Mutating a nanobody against a bacterial orphan protein

The target is an orphan protein from bacteria, or possibly one domain of it: MVSKPNQIQTTSQYGLGDPDARFCVYVANRPPMLEYQALAQIQPLCRGEIALINQACGNGWRKVFNVYAKLLFALPQTPLFTFHQHAASWQDYRDSRLLQNGSDTALLFSAPQLEPVTDRIHIIAGRTFAKALLEQGLAAQLQWLTAEFAIDKRQRLLVCPYFDYRQLNNEKIDYLVSLIRQLETF

The starting binder is a nanobody (VHH), numbered sequentially along its chain: QVQLAETGGGLVQPGGARTLSCAASESSVAYYDLGWYRQAPGKPRELVAEIGLIGITKYGDSLKGRFTISRDNAANTVNLQMNNLAPEDTALYYCNAKRPRTTGIDDYWGQGTQVTVSS

Predicted starting complex, target first:
């Protein structure tokens, strides 16, 4: 008799960005484009590719990339992260660096892989998505700091609102930056 | 704007214990680094304890592990447990909330609560 294995968190990672990224954002859905439907790896974007995704997929994806760039550009320069070092504005950063090879950034469509690597930061974008991941066996112990933000310090894992300007506005980006900074020093 | 109100002060005997509580209103403490400071007459205000957004604590050097800060975001409070109190702990104790930001300073202070250690 063959027993059915329990499905728990897998090791496969796929999404967009730097394959060696230490700054990892997780979203539930991928862009509805053939190029991304069968991804089995982390695929770096090329310059101009974000603009093509925006054109093909519309406002929702444009907001994701804009909010991501705003977040990274708002982070102060630290020993771990220098995201704004090569750009004069968050728009420049979005277009010239975000999710490209060597950017240290990723947007992942697979579940977080919580490993002993201590310099990586994991951000789950969306409370509903985070709860679904927990129900599916994500090995995290979330402490809810507010209704929309949570942390597991040991796993270097944060939960925040989805990357939509209305849900993660500038004030909440500032709060998230503060959480990331304090997590870096933990 | 957060408003802070300290309670729990009063007269205590040497060696005694006391818990100070600070209740916040008008805003959630979740968004703030929180702290306790104290000021004895004729002396500058000094750090007693701070607790960050994610629970990292820092204590003033002179406290020798006798004090413990905690935060309760659900109850909207920050507390200071003080043990083995001595006359040098006599001071006006202030609750503080600071908004951690990349620029600027955004500090809020309570009115203070007096702790007096005497026999």
């Amino acid at each position: 008799m063959v027993s059915k294995p329990n499905q728990i968190q897998t090791t496969s990672q796929y999404g967009l960005g730097d394959p060696d990224a230490r700054f990892c954002v997780y979203v539930a859905n991928r862009p509805p484009m053939l190029e991304y439907q069968a991804l089995a790896q982390i695929q770096p974007l090329c310059r101009g590719e974000i603009a093509l995704i925006n054109q093909a997929c519309g406002n929702g994806w444009r907001k994701v990339f804009n909010v991501y760039a705003k977040l990274l550009f708002a982070l102060p320069q630290t020993p771990l992260f220098t995201f704004h070092q090569h750009a004069a504005s968050w728009q420049d950063y979005r277009d010239s660096r975000l999710l490209q090879n060597g950017s240290d950034t990723a947007l992942l469509f697979s579940a977080p892989q919580l490993e002993p690597v201590t310099d990586r930061i994991h951000i789950i974008a969306g409370r509903t998505f985070a709860k679904a991941l927990l129900e599916q066996g994500l090995a995290a112990q979330l402490q809810w700091l507010t209704a929309e933000f949570a942390i597991d310090k040991r796993q270097r894992l944060l939960v925040c609102p989805y990357f939509d300007y209305r849900q993660l506005n500038n004030e909440k980006i500032d709060y998230l930056v503060s959480l990331i900074r304090q997590l870096e020093t933990f | 704007q957060v408003q802070l109100a300290e309670t729990g002060g009063g007269l205590v005997q040497p060696g005694g214990a006391r818990t100070l509580s600070c209740a916040a209103s008008e805003s959630s403490v979740a968004y703030y680094d929180l702290g306790w400071y104290r000021q004895a007459p004729g002396k500058p205000r000094e750090l007693v304890a701070e607790i960050g957004l994610i629970g990292i604590t820092k204590y003033g050097d002179s406290l020798k592990g006798r004090f413990t800060i905690s935060r309760d975001n659900a109850a909207n409070t920050v507390n200071l447990q003080m043990n083995n109190l001595a006359p040098e702990d006599t001071a006006l104790y202030y609750c503080n909330a600071k908004r951690p930001r990349t620029t600027g300073i955004d500090d809020y202070w309570g009115q203070g609560t007096q702790v007096t250690v005497s026999s």

All structures and binding outcomes here are computational predictions, plausible estimates rather than measured results.

Model output for Leu53→Arg, in the binder's CDR2: greatly impaired binding to the target. Leu53 packs against the target's helical residues Tyr175, Ser178, Leu179 and Gln182, and its backbone hydrogen-bonds to Gln182. With arginine, the model cannot place the binder reliably. A long, charged side chain probably suits this partly hydrophobic surface poorly.

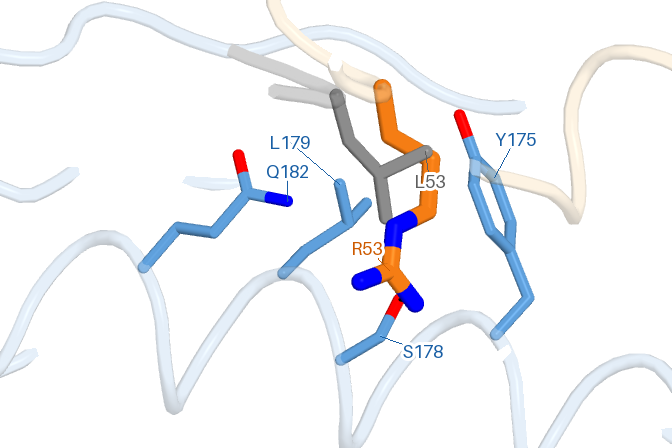
Leu53→Arg beside target Tyr175, Ser178, Leu179 and Gln182, with the old side chain gray, the new one orange and target residues blue. Throughout, dashed lines are the polar contacts of just the one model drawn; some don't hold up in repeat predictions, and the text doesn't count them.

Benchmarked against the running best, still the starting design, the variant with Tyr31→Arg, Leu53→Phe and Arg101→Gln ranks far lower for predicted binding. The binder's Tyr31, in CDR1, and Leu53 both rest on the target's Tyr175, while Arg101 in CDR3 only grazes the target's Asp174. No dependable pose emerges, perhaps because two packing contacts change at once.

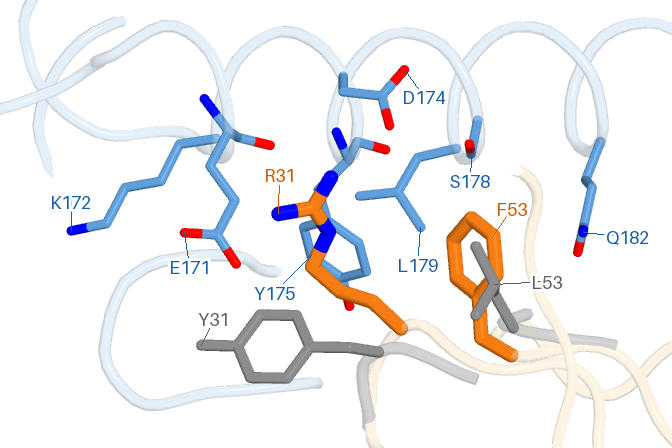
Leu53→Phe and Tyr31→Arg, overlaid on the earlier pose, near target Glu171, Tyr175, Leu179 and Gln182.

The Arg99→Pro variant is predicted to lose much of its affinity. Arg99 in CDR3 forms a salt bridge with the target's Glu171. Proline removes the charge and constrains the backbone, and either could explain why the binding mode becomes uncertain.

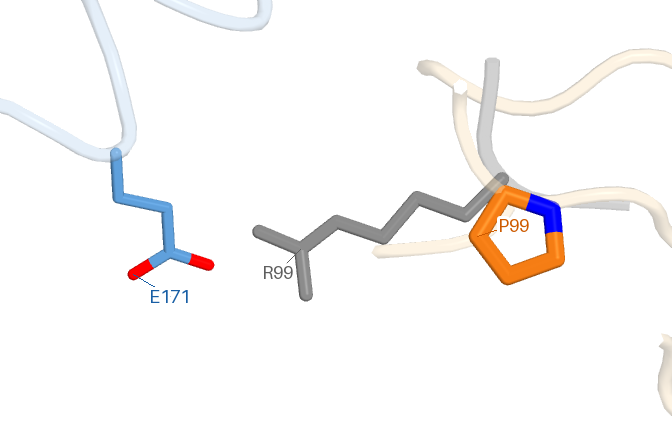
Arg99→Pro, overlaid on the earlier pose, near target Glu171.

For Gly55→His, Ile56→Val and Arg99→His together, the model indicates severely impaired binding. In CDR2, Gly55 brushes the target's Lys153 and Ile56 packs on its Phe186. Valine is shorter than isoleucine, and the mostly neutral histidine is probably a poor substitute for Arg99 opposite Glu171. The pose is unresolved, and the separate effects of the mutations are unknown.

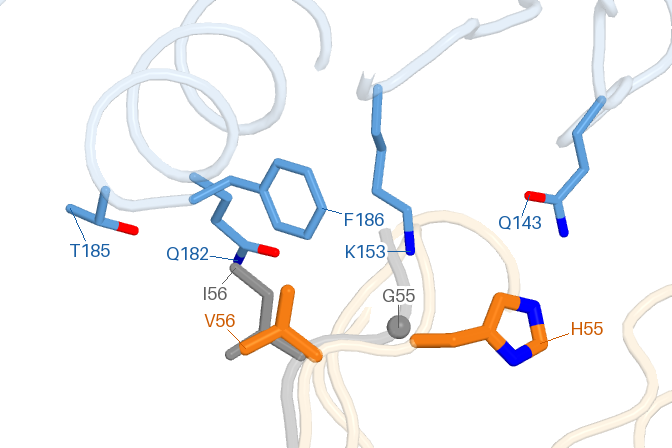
Ile56→Val and Gly55→His, overlaid on the earlier pose, near target Gln143, Lys153 and Phe186.

Against the running best, the variant combining Asp33→Gln, Leu53→Ile and Arg101→Lys ranks much lower in computed binding. Asp33 in CDR1 hydrogen-bonds to the target's Gln182, which Leu53 also contacts. Glutamine is longer and uncharged, and isoleucine branches closer to the backbone than leucine. Either might disturb the fit, but the model offers no trustworthy arrangement to inspect.

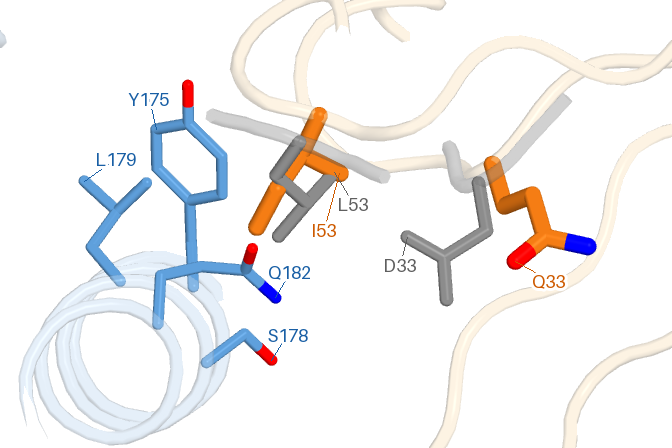
Leu53→Ile and Asp33→Gln beside target Tyr175, Ser178, Leu179 and Gln182.

The variant carrying Asp33→His and Gly55→Asp suffers a large drop in expected affinity. A ring replaces the small acid that bonds to the target's Gln182, and a charge replaces the glycine near its Lys153. The binder's placement becomes unreliable, and neither mutation can be singled out.

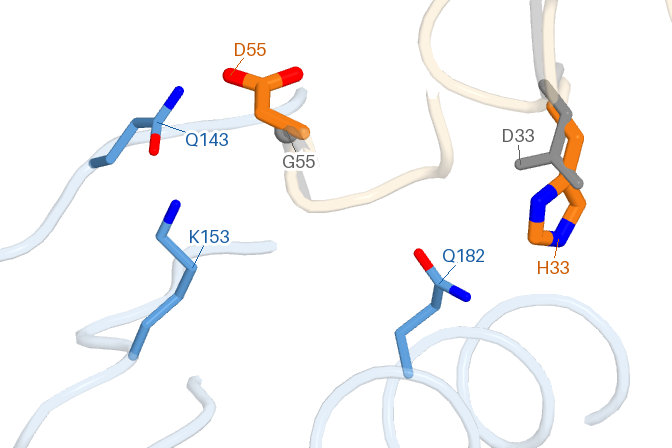
Asp33→His and Gly55→Asp near target Gln143, Lys153 and Gln182.

Model output for Pro100→Met, in CDR3: improved binding to the target. The proline's backbone hydrogen-bonds to the target's Ser178, whereas methionine makes only glancing contact there. However, the binder's Arg101 gains a salt bridge with the target's Glu171. Removing the rigid proline plausibly lets the loop settle differently. This variant becomes the running best.

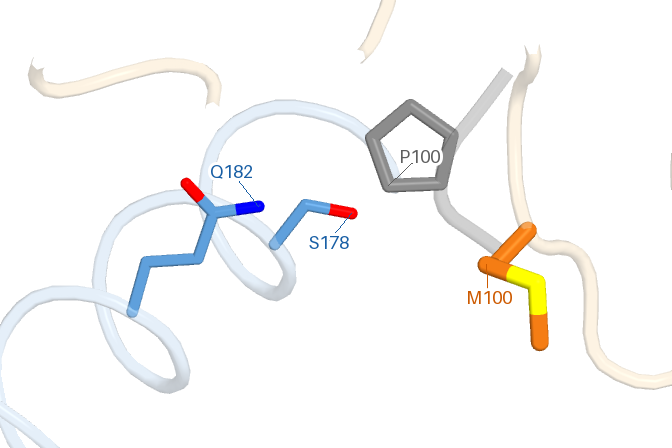
Pro100→Met beside target Ser178 and Gln182.

Benchmarked against that design, the variant with Asp33→Arg and Gly52→Ser ranks far lower for predicted binding. Asp33 bonds to the target's Gln182, and Gly52 in CDR2 lightly touches the same residue. No credible pose remains. Reversing the charge and adding bulk at position 33 is the more drastic change, though it is not tested separately.

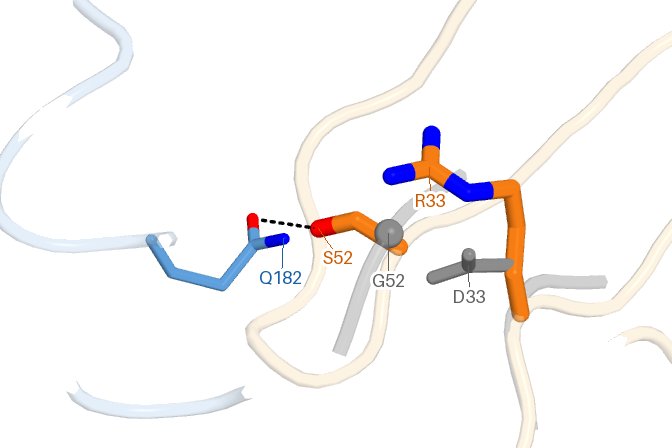
Asp33→Arg and Gly52→Ser near target Gln182.

The Asp33→Asn variant is predicted to lose affinity sharply. Asparagine is about the size of aspartate and could also hydrogen-bond to the target's Gln182, yet the model no longer settles on a pose. Because this mutation stands alone, it suggests that the carboxylate itself matters.

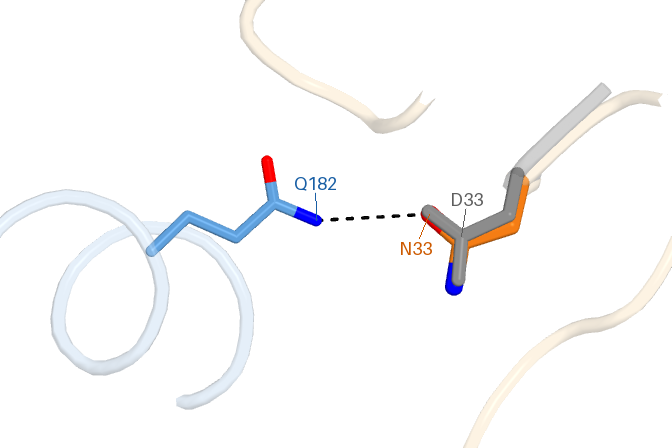
Asp33→Asn near target Gln182.

With Asp33→Asn and Arg101→Lys together, the model again reports greatly impaired binding. This time Asn33 keeps the hydrogen bond to the target's Gln182, while Lys101 gives up the salt bridge to Glu171 and merely skims Asp174. Since Asp33→Asn fares badly alone, the lost bridge need not be the cause. Preserving a hydrogen bond evidently does not guarantee a good prediction.

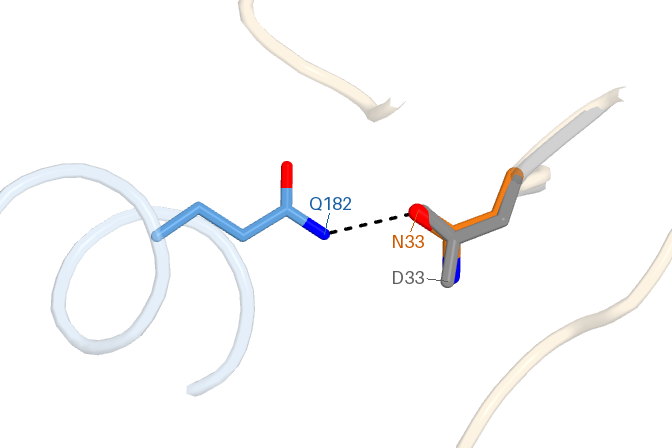
Asp33→Asn beside target Gln182.

Compared with the running best, the variant with Gly52→Lys, Arg101→Lys and Thr102→Ser ranks higher for modelled binding. Lys52 packs against the target's Gln182, which glycine hardly reached. In CDR3, Ser102 hydrogen-bonds to the target's Asp174, where threonine had no stable contact. These additions seem to outweigh two losses: position 101's salt bridge to Glu171, and the packing of the binder's Ile54 on the target's Leu183. The credit cannot be divided, and all three mutations are carried forward.

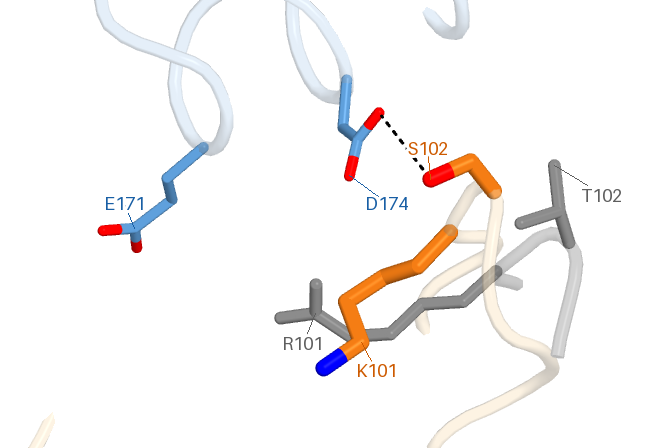
Arg101→Lys and Thr102→Ser beside target Glu171 and Asp174.

The variant with Tyr31→Lys, Leu53→Phe and Ile54→Arg loses a great deal of predicted affinity. Ile54 in CDR2 packs on the target's Ile151, Lys153 and Gln182, with backbone hydrogen bonds to the last two. Arginine there would bring a positive charge close to Lys153, while the other mutations alter both side chains resting on Tyr175. Any of these could account for the lack of a reliable pose.

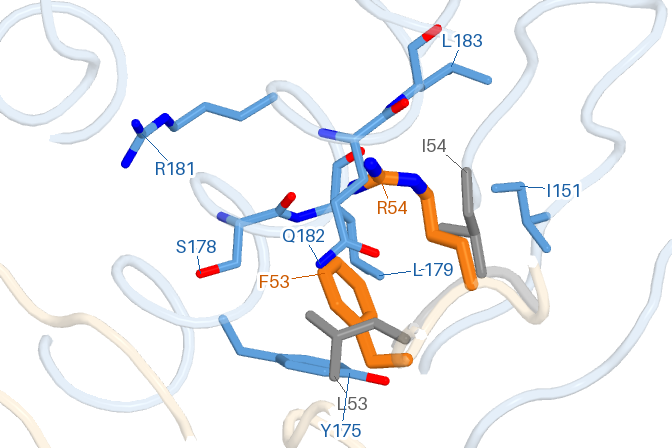
Ile54→Arg and Leu53→Phe, overlaid on the earlier pose, near target Ile151, Tyr175, Leu179 and Gln182.

Model output for Ala30→Asn, Tyr31→Asn and Lys52→Val: strongly impaired binding. In CDR1, Ala30 hydrogen-bonds through its backbone to the target's Tyr175, and Tyr31 packs on the same residue. Asparagine lacks tyrosine's broad ring, and valine lacks lysine's reach toward Gln182. Reduced packing is a reasonable guess, although the modelled complex is too uncertain to confirm it.

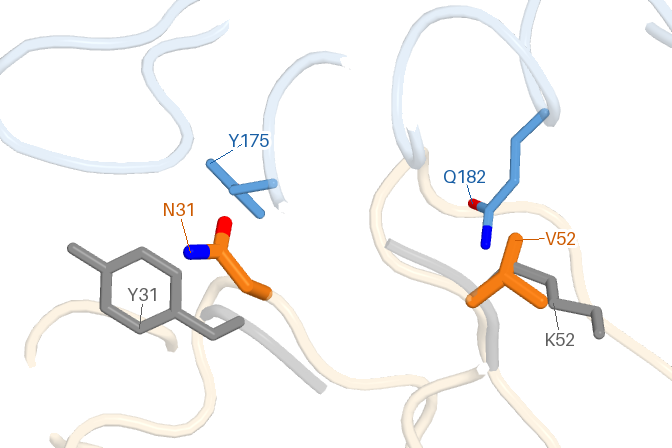
Tyr31→Asn and Lys52→Val, overlaid on the earlier pose, near target Tyr175 and Gln182.

Benchmarked against the running best, the variant with Gly55→Glu and Thr103→Gly ranks higher for predicted binding. Gly55 has no lasting target contact in the running best, but glutamate reaches a loop of the target and hydrogen-bonds to Gln143. Position 103 in CDR3 makes no consistent contact before or after. Nearby, Lys101 now packs on the target's Asp174, and Ser102 loses its bond to it. The new Gln143 contact may help, as may a more flexible CDR3. Both mutations join the running best.

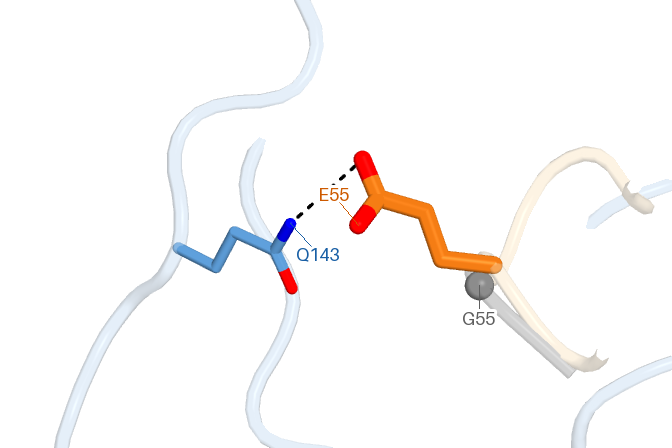
Gly55→Glu beside target Gln143.

The Leu53→Tyr variant is expected to lose much of its affinity. Leucine still nestles among the target's Tyr175, Ser178, Leu179 and Gln182, and with tyrosine the model finds no convincing placement. Together with the earlier substitutions here, this suggests a site that selects for leucine's shape as well as its hydrophobicity.

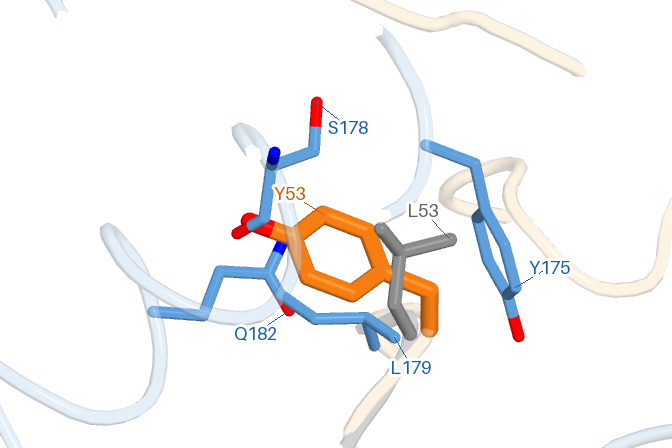
Leu53→Tyr, overlaid on the earlier pose, near target Tyr175, Ser178, Leu179 and Gln182.

For Leu53→Tyr, Ile54→Tyr and Lys101→Arg, the model output is heavily impaired binding. Two large rings replace the aliphatic pair that spans the target's Tyr175 to Ile151, and arginine replaces the lysine lying against its Asp174. The pose is again undetermined. Leu53→Tyr already does this alone, so little can be learned about the other two mutations.

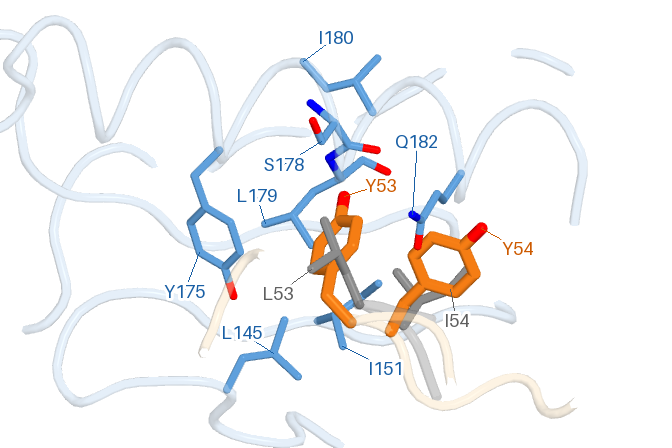
Leu53→Tyr and Ile54→Tyr, overlaid on the earlier pose, near target Ile151, Tyr175, Leu179 and Gln182.

Set against the running best, the Ser102→Thr variant ranks about equally for computed binding. Serine only just reaches the target's Asp174, while threonine hydrogen-bonds to it through both backbone and side chain. The contacts do not explain why this brings no gain. Ser102 stays.

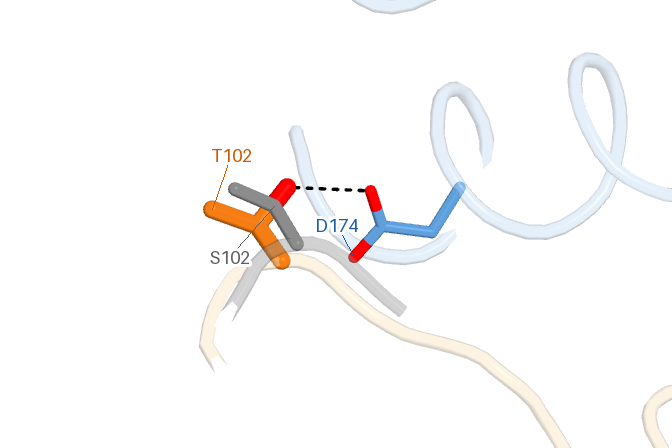
Ser102→Thr beside target Asp174.

The Ile56→Leu variant roughly keeps its predicted affinity. Both side chains pack on the target's Phe186, which appears to accept either shape of a similarly sized hydrophobic group. Ile56 is retained.

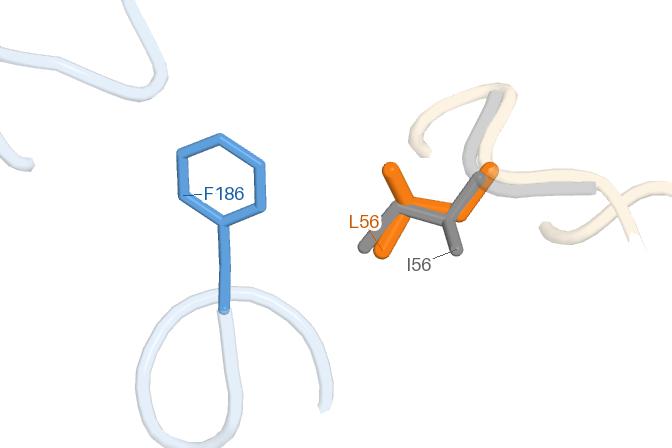
Ile56→Leu beside target Phe186.

The best design overall carries Gly52→Lys, Gly55→Glu, Pro100→Met, Arg101→Lys, Thr102→Ser and Thr103→Gly. It ranks far above the starting design for predicted binding, and the model is confident in its interface.

Its sequence is: QVQLAETGGGLVQPGGARTLSCAASESSVAYYDLGWYRQAPGKPRELVAEIKLIEITKYGDSLKGRFTISRDNAANTVNLQMNNLAPEDTALYYCNAKRMKSGGIDDYWGQGTQVTVSS

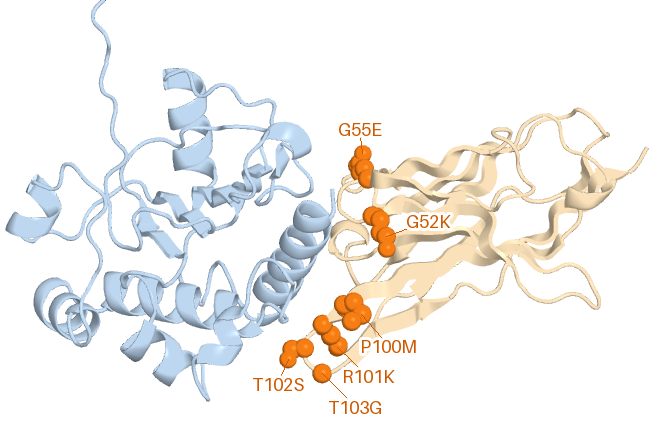
The whole final complex, with the target pale blue, the binder pale orange and the side chains that differ from the start as orange spheres.

The predictions favor a binder that covers the target's helix from Glu171 to Gln182 with a closely fitted core. On the binder, that means leucine at 53 against Tyr175 and Leu179, aspartate at 33 bonded to Gln182, and arginine at 99 paired with Glu171. Single mutations support each of these choices. The binder's Tyr31, packing on Glu171 and Tyr175, and its Ile54, packing on Ile151, Lys153 and Gln182, also look worth keeping, though they are only ever mutated in combination. Framework residue Asn73, never mutated, adds a hydrogen bond to the backbone of the target's Leu145.

Around that core, the model favors a flexible methionine over proline at binder position 100. As parts of combined changes, it also favors lysine at 52 against Gln182, glutamate at 55 reaching Gln143, lysine at 101 against Asp174, and glycine at 103. Position 56 accepts isoleucine or leucine against Phe186, and position 102 accepts serine or threonine near Asp174. The predictions argue against charged or aromatic side chains at 53, against even a close mimic of aspartate at 33, and against giving up the arginine at 99.